The surface covered by the binder in this run was mostly helical, with a water-avoiding patch of tryptophan, methionine, tyrosine and alanine flanked by charged side chains. It belonged to a DUF3717 domain-containing protein from Burkholderia, and the binder was a 125-residue nanobody. Nothing was measured: every structure and outcome here is a computed prediction.

Target sequence: MEASVVSIEQVEAAINAWRARRPSTDGDAKLCREARLLAEPYAWMIMNRQAQIALAALTDEQRTALDGRSV

Starting nanobody: EVQLVESGGGLVQPGGSLRLSCAASGVTFDKKLTGWFRQAPGKGREFVATHLSSKTVTRTNYADSVKGRFTISRDNAGNSVYLQMNSLRAEDTAVYYCLFVVPARSPDGILDFYWGQGTQVTVSS

Structure prediction before any mutation:
Amino acid sequence: MEASVVSIEQVEAAINAWRARRPSTDGDAKLCREARLLAEPYAWMIMNRQAQIALAALTDEQRTALDGRSV
Amino acid sequence: EVQLVESGGGLVQPGGSLRLSCAASGVTFDKKLTGWFRQAPGKGREFVATHLSSKTVTRTNYADSVKGRFTISRDNAGNSVYLQMNSLRAEDTAVYYCLFVVPARSPDGILDFYWGQGTQVTVSS
């Protein structure tokens, strides 16, 4: 049975995978689009001290980014 | 430069109300995730409320100690965040800080946190 939630560690790992795949260069310090999309649920979880978030609470684009697929 | 300016603090009797405001400046700043924290004398900074607004989602959360008494809100442009505080109690006495969280602008991290200077709320019995 596929899990209906993701952990903050899984979200962080996905963000860091995107940061490694598409690093900032040439004084452009912005995270890539996929990492920025995931930064939102990541920040919510930190501010609210939540270790997990429901997959249903993520947008389609956020789930795509979480899976490592380009948006 | 990102600046957060809180206002609305003051001295109030128990049972009273105050409305805190936090005005953000800096047009490159994504203000979708905001919140309020407070720090009482001799204690660490404690969570009060968060507000998330996106195209498809509006979501809030509150500390148990303030649920039903405090309401976080934002204006339509997202440049200001508010905390309506009703039924104030002595234990609400603290410096209140607003917070905005955005994706990092530096390669060293994931998130940047911007804090206001704080506004004092004193509830005297």
């Amino acid at each position: 049975m596929e899990a209906s939630v993701v952990s903050i560690e899984q979200v962080e790992a996905a963000i860091n995978a995107w940061r490694a795949r598409r690093p900032s260069t040439d004084g452009d310090a912005k995270l890539c689009r996929e990492a920025r999309l995931l930064a939102e649920p990541y920040a919510w979880m930190i501010m609210n001290r939540q270790a997990q978030i429901a997959l249903a609470a993520l947008t389609d684009e956020q789930r795509t980014a979480l899976d490592g697929r380009s948006v | 430069e990102v600046q957060l300016v809180e206002s609305g603090g003051g001295l109030v009797q128990p049972g009273g109300s105050l409305r805190l405001s936090c005005a953000a400046s800096g047009v490159t700043f994504d203000k979708k995730l905001t919140g309020w924290f407070r720090q009482a004398p001799g204690k660490g900074r404690e969570f009060v409320a968060t507000h998330l607004s996106s195209k498809t989602v509006t979501r809030t959360n509150y500390a148990d100690s303030v649920k039903g008494r405090f309401t976080i809100s934002r204006d339509n442009a997202g440049n200001s965040v508010y905390l309506q505080m009703n039924s104030l109690r002595a234990e609400d006495t603290a410096v209140y800080y607003c917070l905005f969280v955005v994706p990092a602008r530096s390669p060293d991290g994931i998130l940047d946190f911007y804090w206001g200077q704080g506004t004092q709320v004193t509830v005297s019995s």

Residues are numbered sequentially along each chain, not by an antibody scheme, and all mutations are in the binder. At the start, the binder's CDR1 and CDR2 loops gathered around target Trp44 and Met47, while CDR3 stretched from Met47 across Tyr42 to Ile15 and Arg19. Each trial was compared with the working design, the best up to that point.

## Trial 1: positions 59 and 103

In silico, Arg59Lys with Pro103Tyr lowered affinity for the target. In CDR2, lysine lay against target Trp44 as arginine had. In CDR3, tyrosine kept proline's contacts with target Arg36 and Ala39, reached Leu31 and hydrogen-bonded to the Arg36 backbone, while binder Leu111 lost target Ala39. The added contacts did not pay off, perhaps because proline had helped hold the loop's shape.

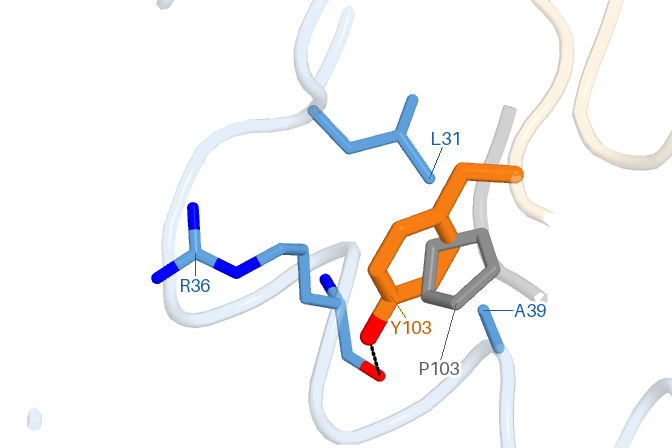
Pro103Tyr beside target Leu31, Arg36 and Ala39, with the old side chain gray, the new one orange and target residues blue. Here and below, any dashes link polar atoms that lie close in one sampled model; the text follows the consensus of the predictions, so the two can differ.

## Trial 2: positions 59 and 105

At first pass, Arg59Trp with Arg105Met seemed to hurt predicted binding. Tryptophan extended position 59's contacts from target Trp44 to Ile53 and Ala57, while CDR3 position 105 only grazed target Ala29 before and after. Binder Phe37 gained target Met47, and binder Leu111 lost Ala39. Both mutations removed a positive charge, but the contacts offered no clear explanation.

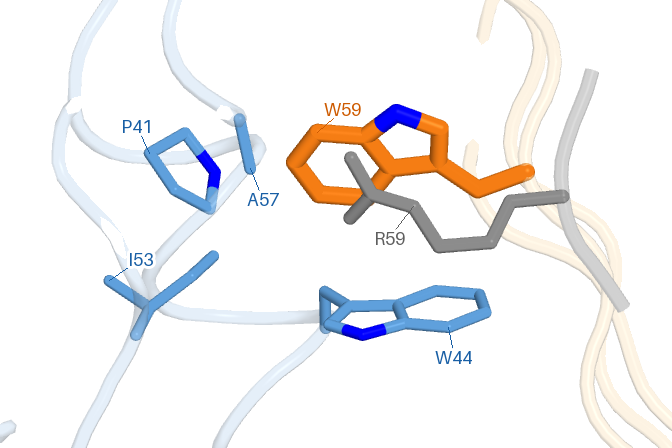
Arg59Trp with target Trp44, Ile53 and Ala57.

## Trial 3: positions 99 and 110

The binder with Leu99Ile and Ile110Tyr, both in CDR3, was expected to bind far less tightly than the working design. Isoleucine at 99 largely gave up leucine's packing against target Met47. Ile110 had nestled among target Ile15, Arg19 and Tyr42; tyrosine lost Arg19 and hydrogen-bonded to Glu12 and Asn16. Those exposed bonds, competing with water, may have been poor compensation for lost packing.

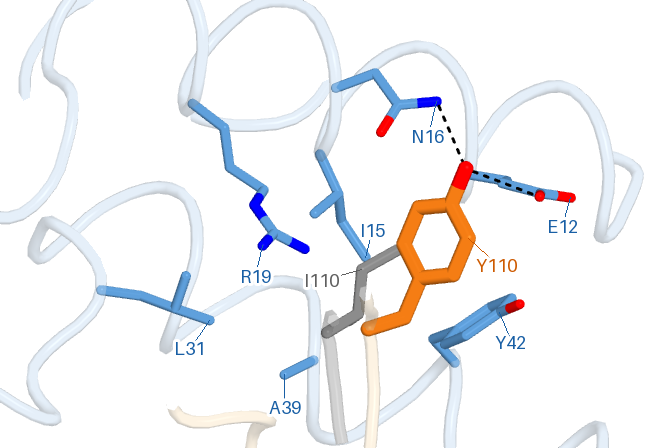
Ile110Tyr with target Glu12, Ile15, Asn16, Arg19 and Tyr42.

## Trial 4: positions 34 and 59

With Thr34Val and Arg59Ile, predicted binding deteriorated sharply. CDR1 position 34 remained marginal to target Met47, and isoleucine at 59 still met target Trp44. Binder Phe37 and Val101 even gained target Met47 and Ala43, respectively. The contacts did not account for the loss.

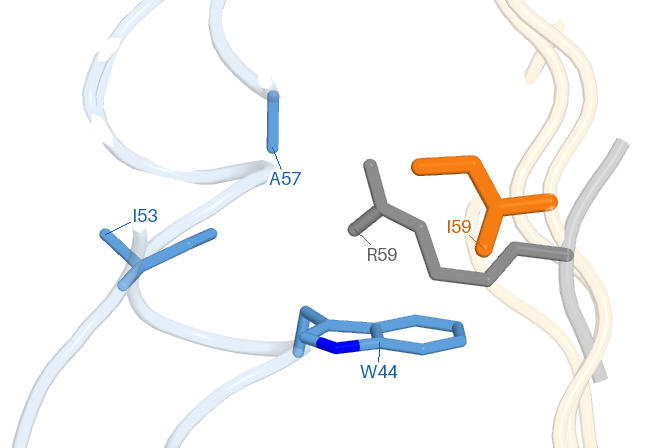
Arg59Ile with target Trp44, Ile53 and Ala57.

## Trial 5: positions 50 and 103

When Thr50Val and Pro103Glu went into the binder, computed affinity fell steeply. The complex could not be placed reliably, so the new contacts were unknown. Thr50, in CDR2, had touched target Trp44 and Met47 and hydrogen-bonded to Asn48, a bond that valine's side chain cannot make. Glutamate put a flexible, charged residue where proline had met target Arg36 and Ala39. Either change could have been responsible.

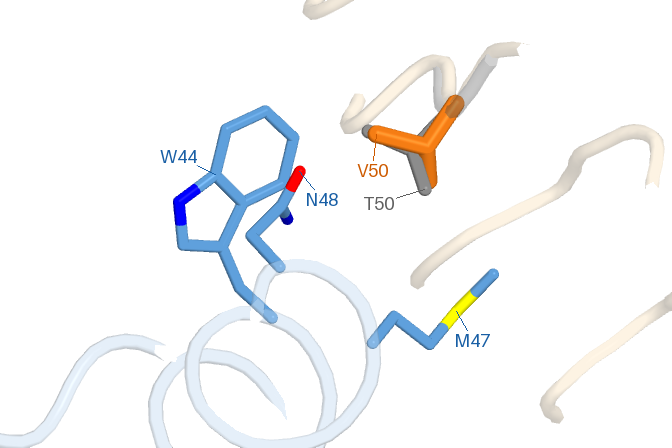
Thr50Val laid onto the earlier design's pose, with target Trp44, Met47 and Asn48.

## Trial 6: positions 33 and 113

Leu33Val with Phe113Tyr amounted to a predicted upgrade to binding, and both were carried forward. In CDR1, the smaller valine kept leucine's contacts with target Ala43, Trp44 and Met47. At the end of CDR3, tyrosine skimmed target Ile46 as phenylalanine had. Binder Val101 gained target Ala43, while binder Leu111 lost Ala39. These small shifts suggested a resettling of the loops but did not identify which mutation helped.

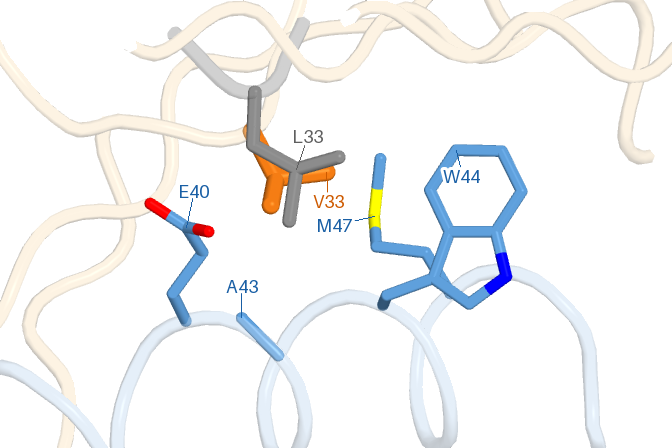
Leu33Val with target Ala43, Trp44 and Met47.

## Trial 7: positions 34 and 54

In silico, Thr34Ala with Ser54Ile lowered affinity greatly. Position 34 again scarcely reached target Met47. In CDR2, serine had brushed target Glu40; isoleucine brushed Thr59 and Gln62 too, but neighbouring binder Leu52 lost its packing on Glu40. A bulky, greasy group in these polar surroundings may have displaced the loop, or Thr34 may have supported the nanobody's fold.

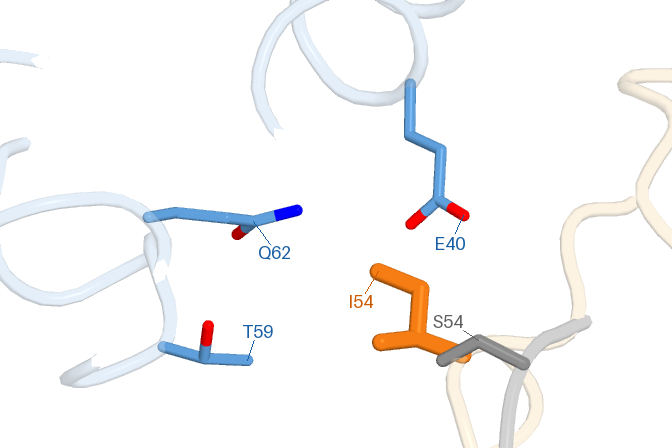
Ser54Ile with target Glu40, Thr59 and Gln62.

## Trial 8: positions 105 and 110

A first look at Arg105Phe with Ile110Asp suggested serious harm to predicted binding, and no dependable arrangement of the complex emerged. Phenylalanine removed a positive charge that had sat near target Lys30, which in principle relieves repulsion. Aspartate, however, put a short, charged side chain where isoleucine had covered target Ile15, Arg19 and Tyr42. Losing that nonpolar cover was the likelier cost.

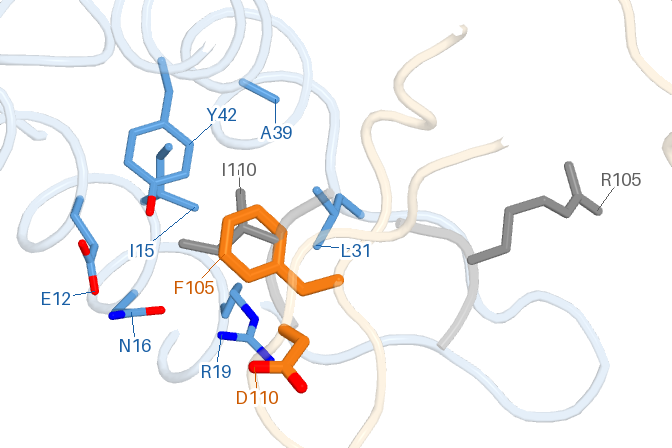
Arg105Phe and Ile110Asp laid onto the earlier design's pose, with target Ile15, Arg19 and Tyr42.

## Trial 9: positions 106 and 109

The binder with Ser106Lys and Gly109Leu was expected to bind about as tightly as the working design, which stayed in place. Position 106 still only grazed target Ala29, and leucine at 109 added a glancing touch on target Leu31 to glycine's on Arg19. Binder Pro107 gained packing on Ala29. This stretch of CDR3 seemed exposed enough to accept larger side chains without benefiting.

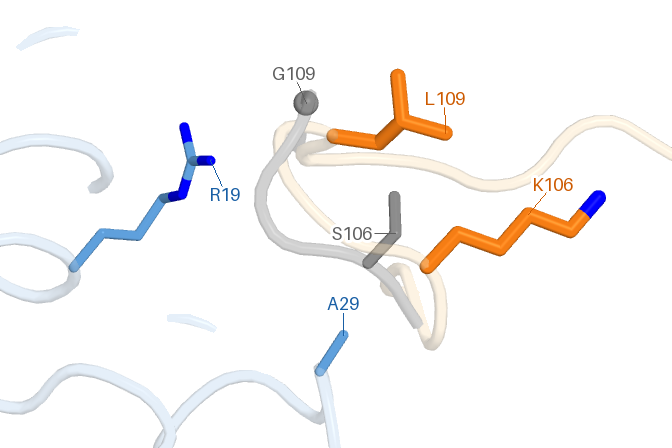
Gly109Leu and Ser106Lys with target Arg19 and Ala29.

## Trial 10: positions 33 and 110

For Val33Met with Ile110Val, modelled binding deteriorated greatly. Methionine kept the contacts with target Ala43, Trp44 and Met47, though binder Val101 lost Ala43. Valine at 110, one carbon smaller than isoleucine, held target Ile15 and Tyr42 but no longer packed against Arg19. That site may demand a close fit, although methionine's bulk could also have contributed.

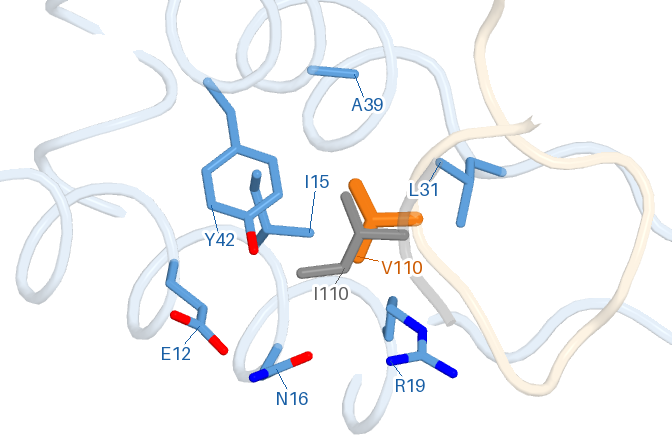
Ile110Val with target Ile15, Arg19 and Tyr42.

## Trial 11: positions 59 and 113

When Arg59Ala and Tyr113Phe were introduced, predicted affinity fell. In the working design, Arg59 both lay against target Trp44 and hydrogen-bonded to the backbone of target Ala57; alanine kept only the Trp44 contact. Position 113 stayed peripheral to target Ile46, and binder Leu111 regained target Ala39. The missing bond was a plausible cause, but so was undoing the tyrosine.

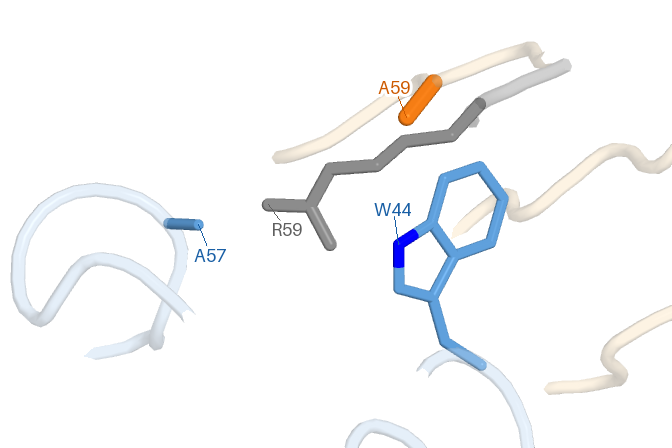
Arg59Ala with target Trp44 and Ala57.

## Trial 12: positions 31 and 33

Lys31Phe with Val33Leu counted as a predicted upgrade to binding, and both entered the working design. Binder Lys31, in CDR1, had hardly reached target Glu40, whereas phenylalanine rested against Ala39, Glu40 and Ala43. Alanines leave a helix face open enough for a flat ring, which may explain the gain. The restored Leu33 touched the same target residues as valine, though its contribution was not isolated.

Nearby, binder Asp30 formed a salt bridge with target Arg36, and binder Phe47 met target Met47. The improvement came despite binder Thr50 losing its hydrogen bond to target Asn48 and binder Val101 losing target Ala43 and Met47.

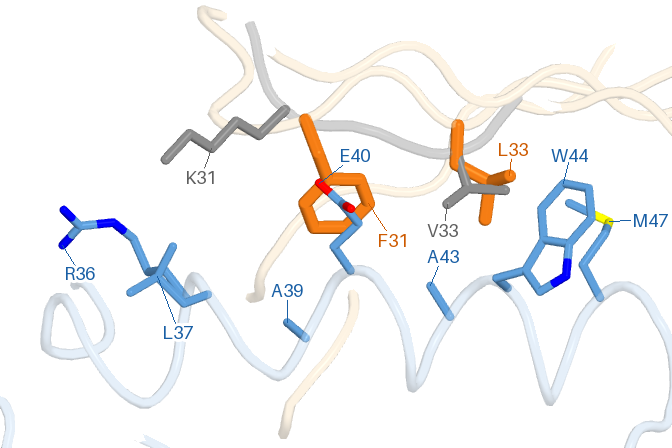
Val33Leu and Lys31Phe with target Arg36, Ala39, Glu40, Ala43, Trp44 and Met47.

## Trial 13: positions 59 and 110

In silico, Arg59Ser with Ile110Phe reduced affinity drastically, and the binder's placement became uncertain. Serine was probably too short to reproduce arginine's reach across target Trp44 to the Ala57 backbone. Phenylalanine preserved the nonpolar character of position 110, but its rigid ring may not have fitted among target Ile15, Arg19 and Tyr42.

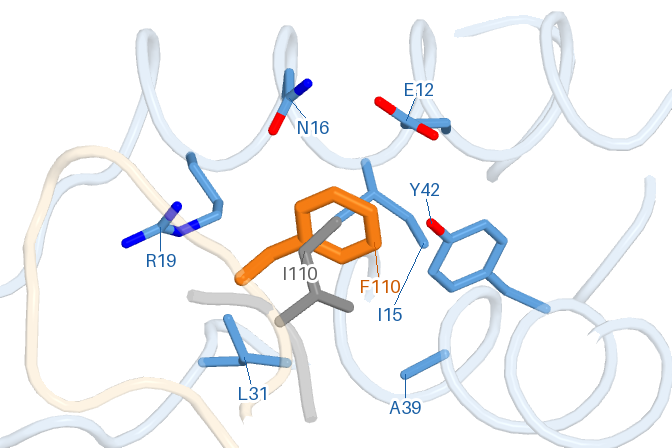
Ile110Phe with target Ile15, Arg19 and Tyr42.

## Trial 14: positions 55 and 108

On a quick pass, Lys55Arg with Asp108Ser seemed neutral for predicted binding, and neither was kept. CDR2 position 55 had no persistent contact with the target in either form. In CDR3, aspartate and serine both merely skirted target Arg19, suggesting that the nearby opposite charges had contributed little.

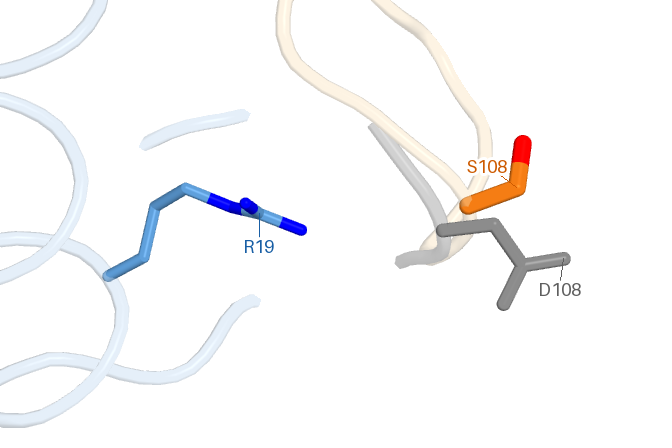
Asp108Ser with target Arg19.

## Trial 15: positions 105 and 109

The binder with Arg105Lys and Gly109Leu was expected to bind less tightly than the working design. Lysine grazed target Lys30 as well as Ala29, while position 109 stayed at the fringe of target Arg19 and Leu31. Since Gly109Leu had been tolerated in trial 9, repulsion between the lysines was a possibility, but that trial had a different background and partner mutation.

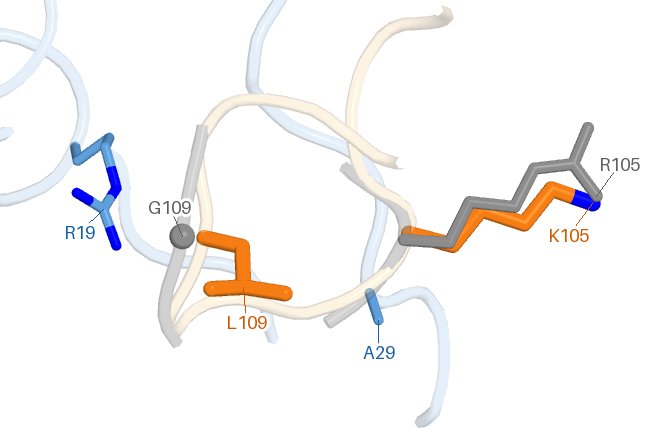
Gly109Leu and Arg105Lys with target Arg19 and Ala29.

## Trial 16: positions 52 and 111

With Leu52Ile and Leu111Phe, computed binding deteriorated markedly. Isoleucine in CDR2 retained target Glu40 and Trp44, and phenylalanine in CDR3 added target Ala39 to Tyr42 and Ala43. Binder Thr50 recovered its bond to target Asn48, but binder Leu33 lost target Trp44 and binder Phe47 lost target Met47. The altered shapes may have levered the binder away from the central patch.

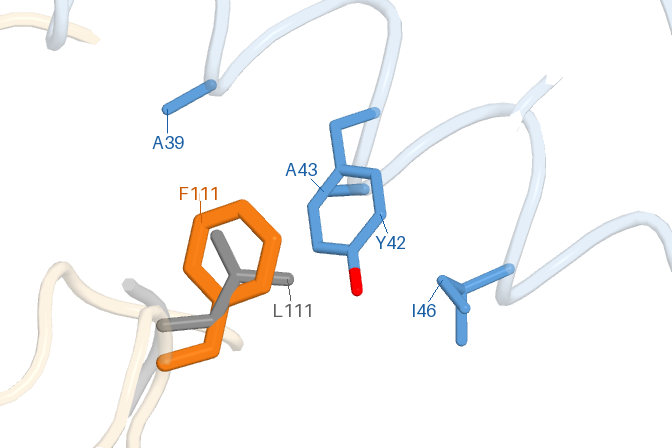
Leu111Phe with target Ala39, Tyr42, Ala43 and Ile46.

## What the target wants

The best design came from trial 12 and was predicted to bind far better than the start, with a confidently modelled interface. Because position 33 had returned to leucine, it differed only by Lys31Phe and Phe113Tyr.

Final nanobody: EVQLVESGGGLVQPGGSLRLSCAASGVTFDFKLTGWFRQAPGKGREFVATHLSSKTVTRTNYADSVKGRFTISRDNAGNSVYLQMNSLRAEDTAVYYCLFVVPARSPDGILDYYWGQGTQVTVSS

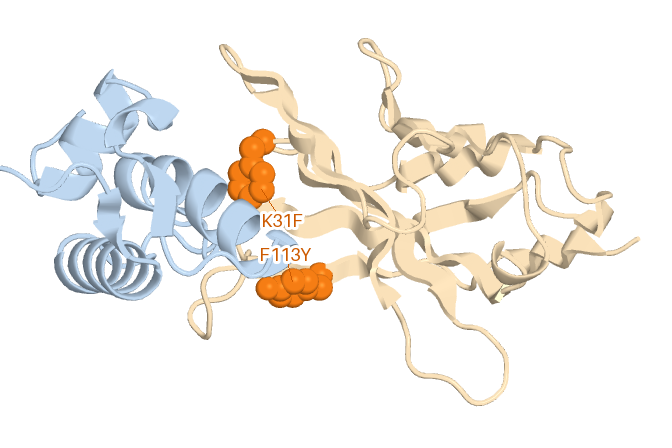
The final complex, with the target pale blue, the binder pale orange and side chains that differ from the start as orange spheres.

The predictions favored nonpolar cover for target Trp44 and Met47, supplied by binder Leu33, Phe37, Phe47, Leu52 and Leu99 together with Thr50. They favored an aromatic ring at binder position 31 over target Ala39 and Ala43, and compact aliphatic side chains in CDR3: Ile110 among target Ile15, Arg19 and Tyr42, and Leu111 against Tyr42 and Ala43. Binder Tyr113 was retained without an evident contact role.

Polar contacts ringed this core, joining binder Asp30 to target Arg36, binder Asn61 to target Asn48, binder Arg59 to the target Ala57 backbone, and the binder Pro107 backbone to target Arg19.

The predictions argued against replacing binder Ile110 or Arg59, and more tentatively Thr34, Pro103 or Arg105, since every trial that did so fared worse. Mutations always came in pairs, so these preferences remain inferences. Extra bulk or hydrogen bonds alone were not enough; the predictions favored adding coverage while preserving the fit around target Trp44 and Met47.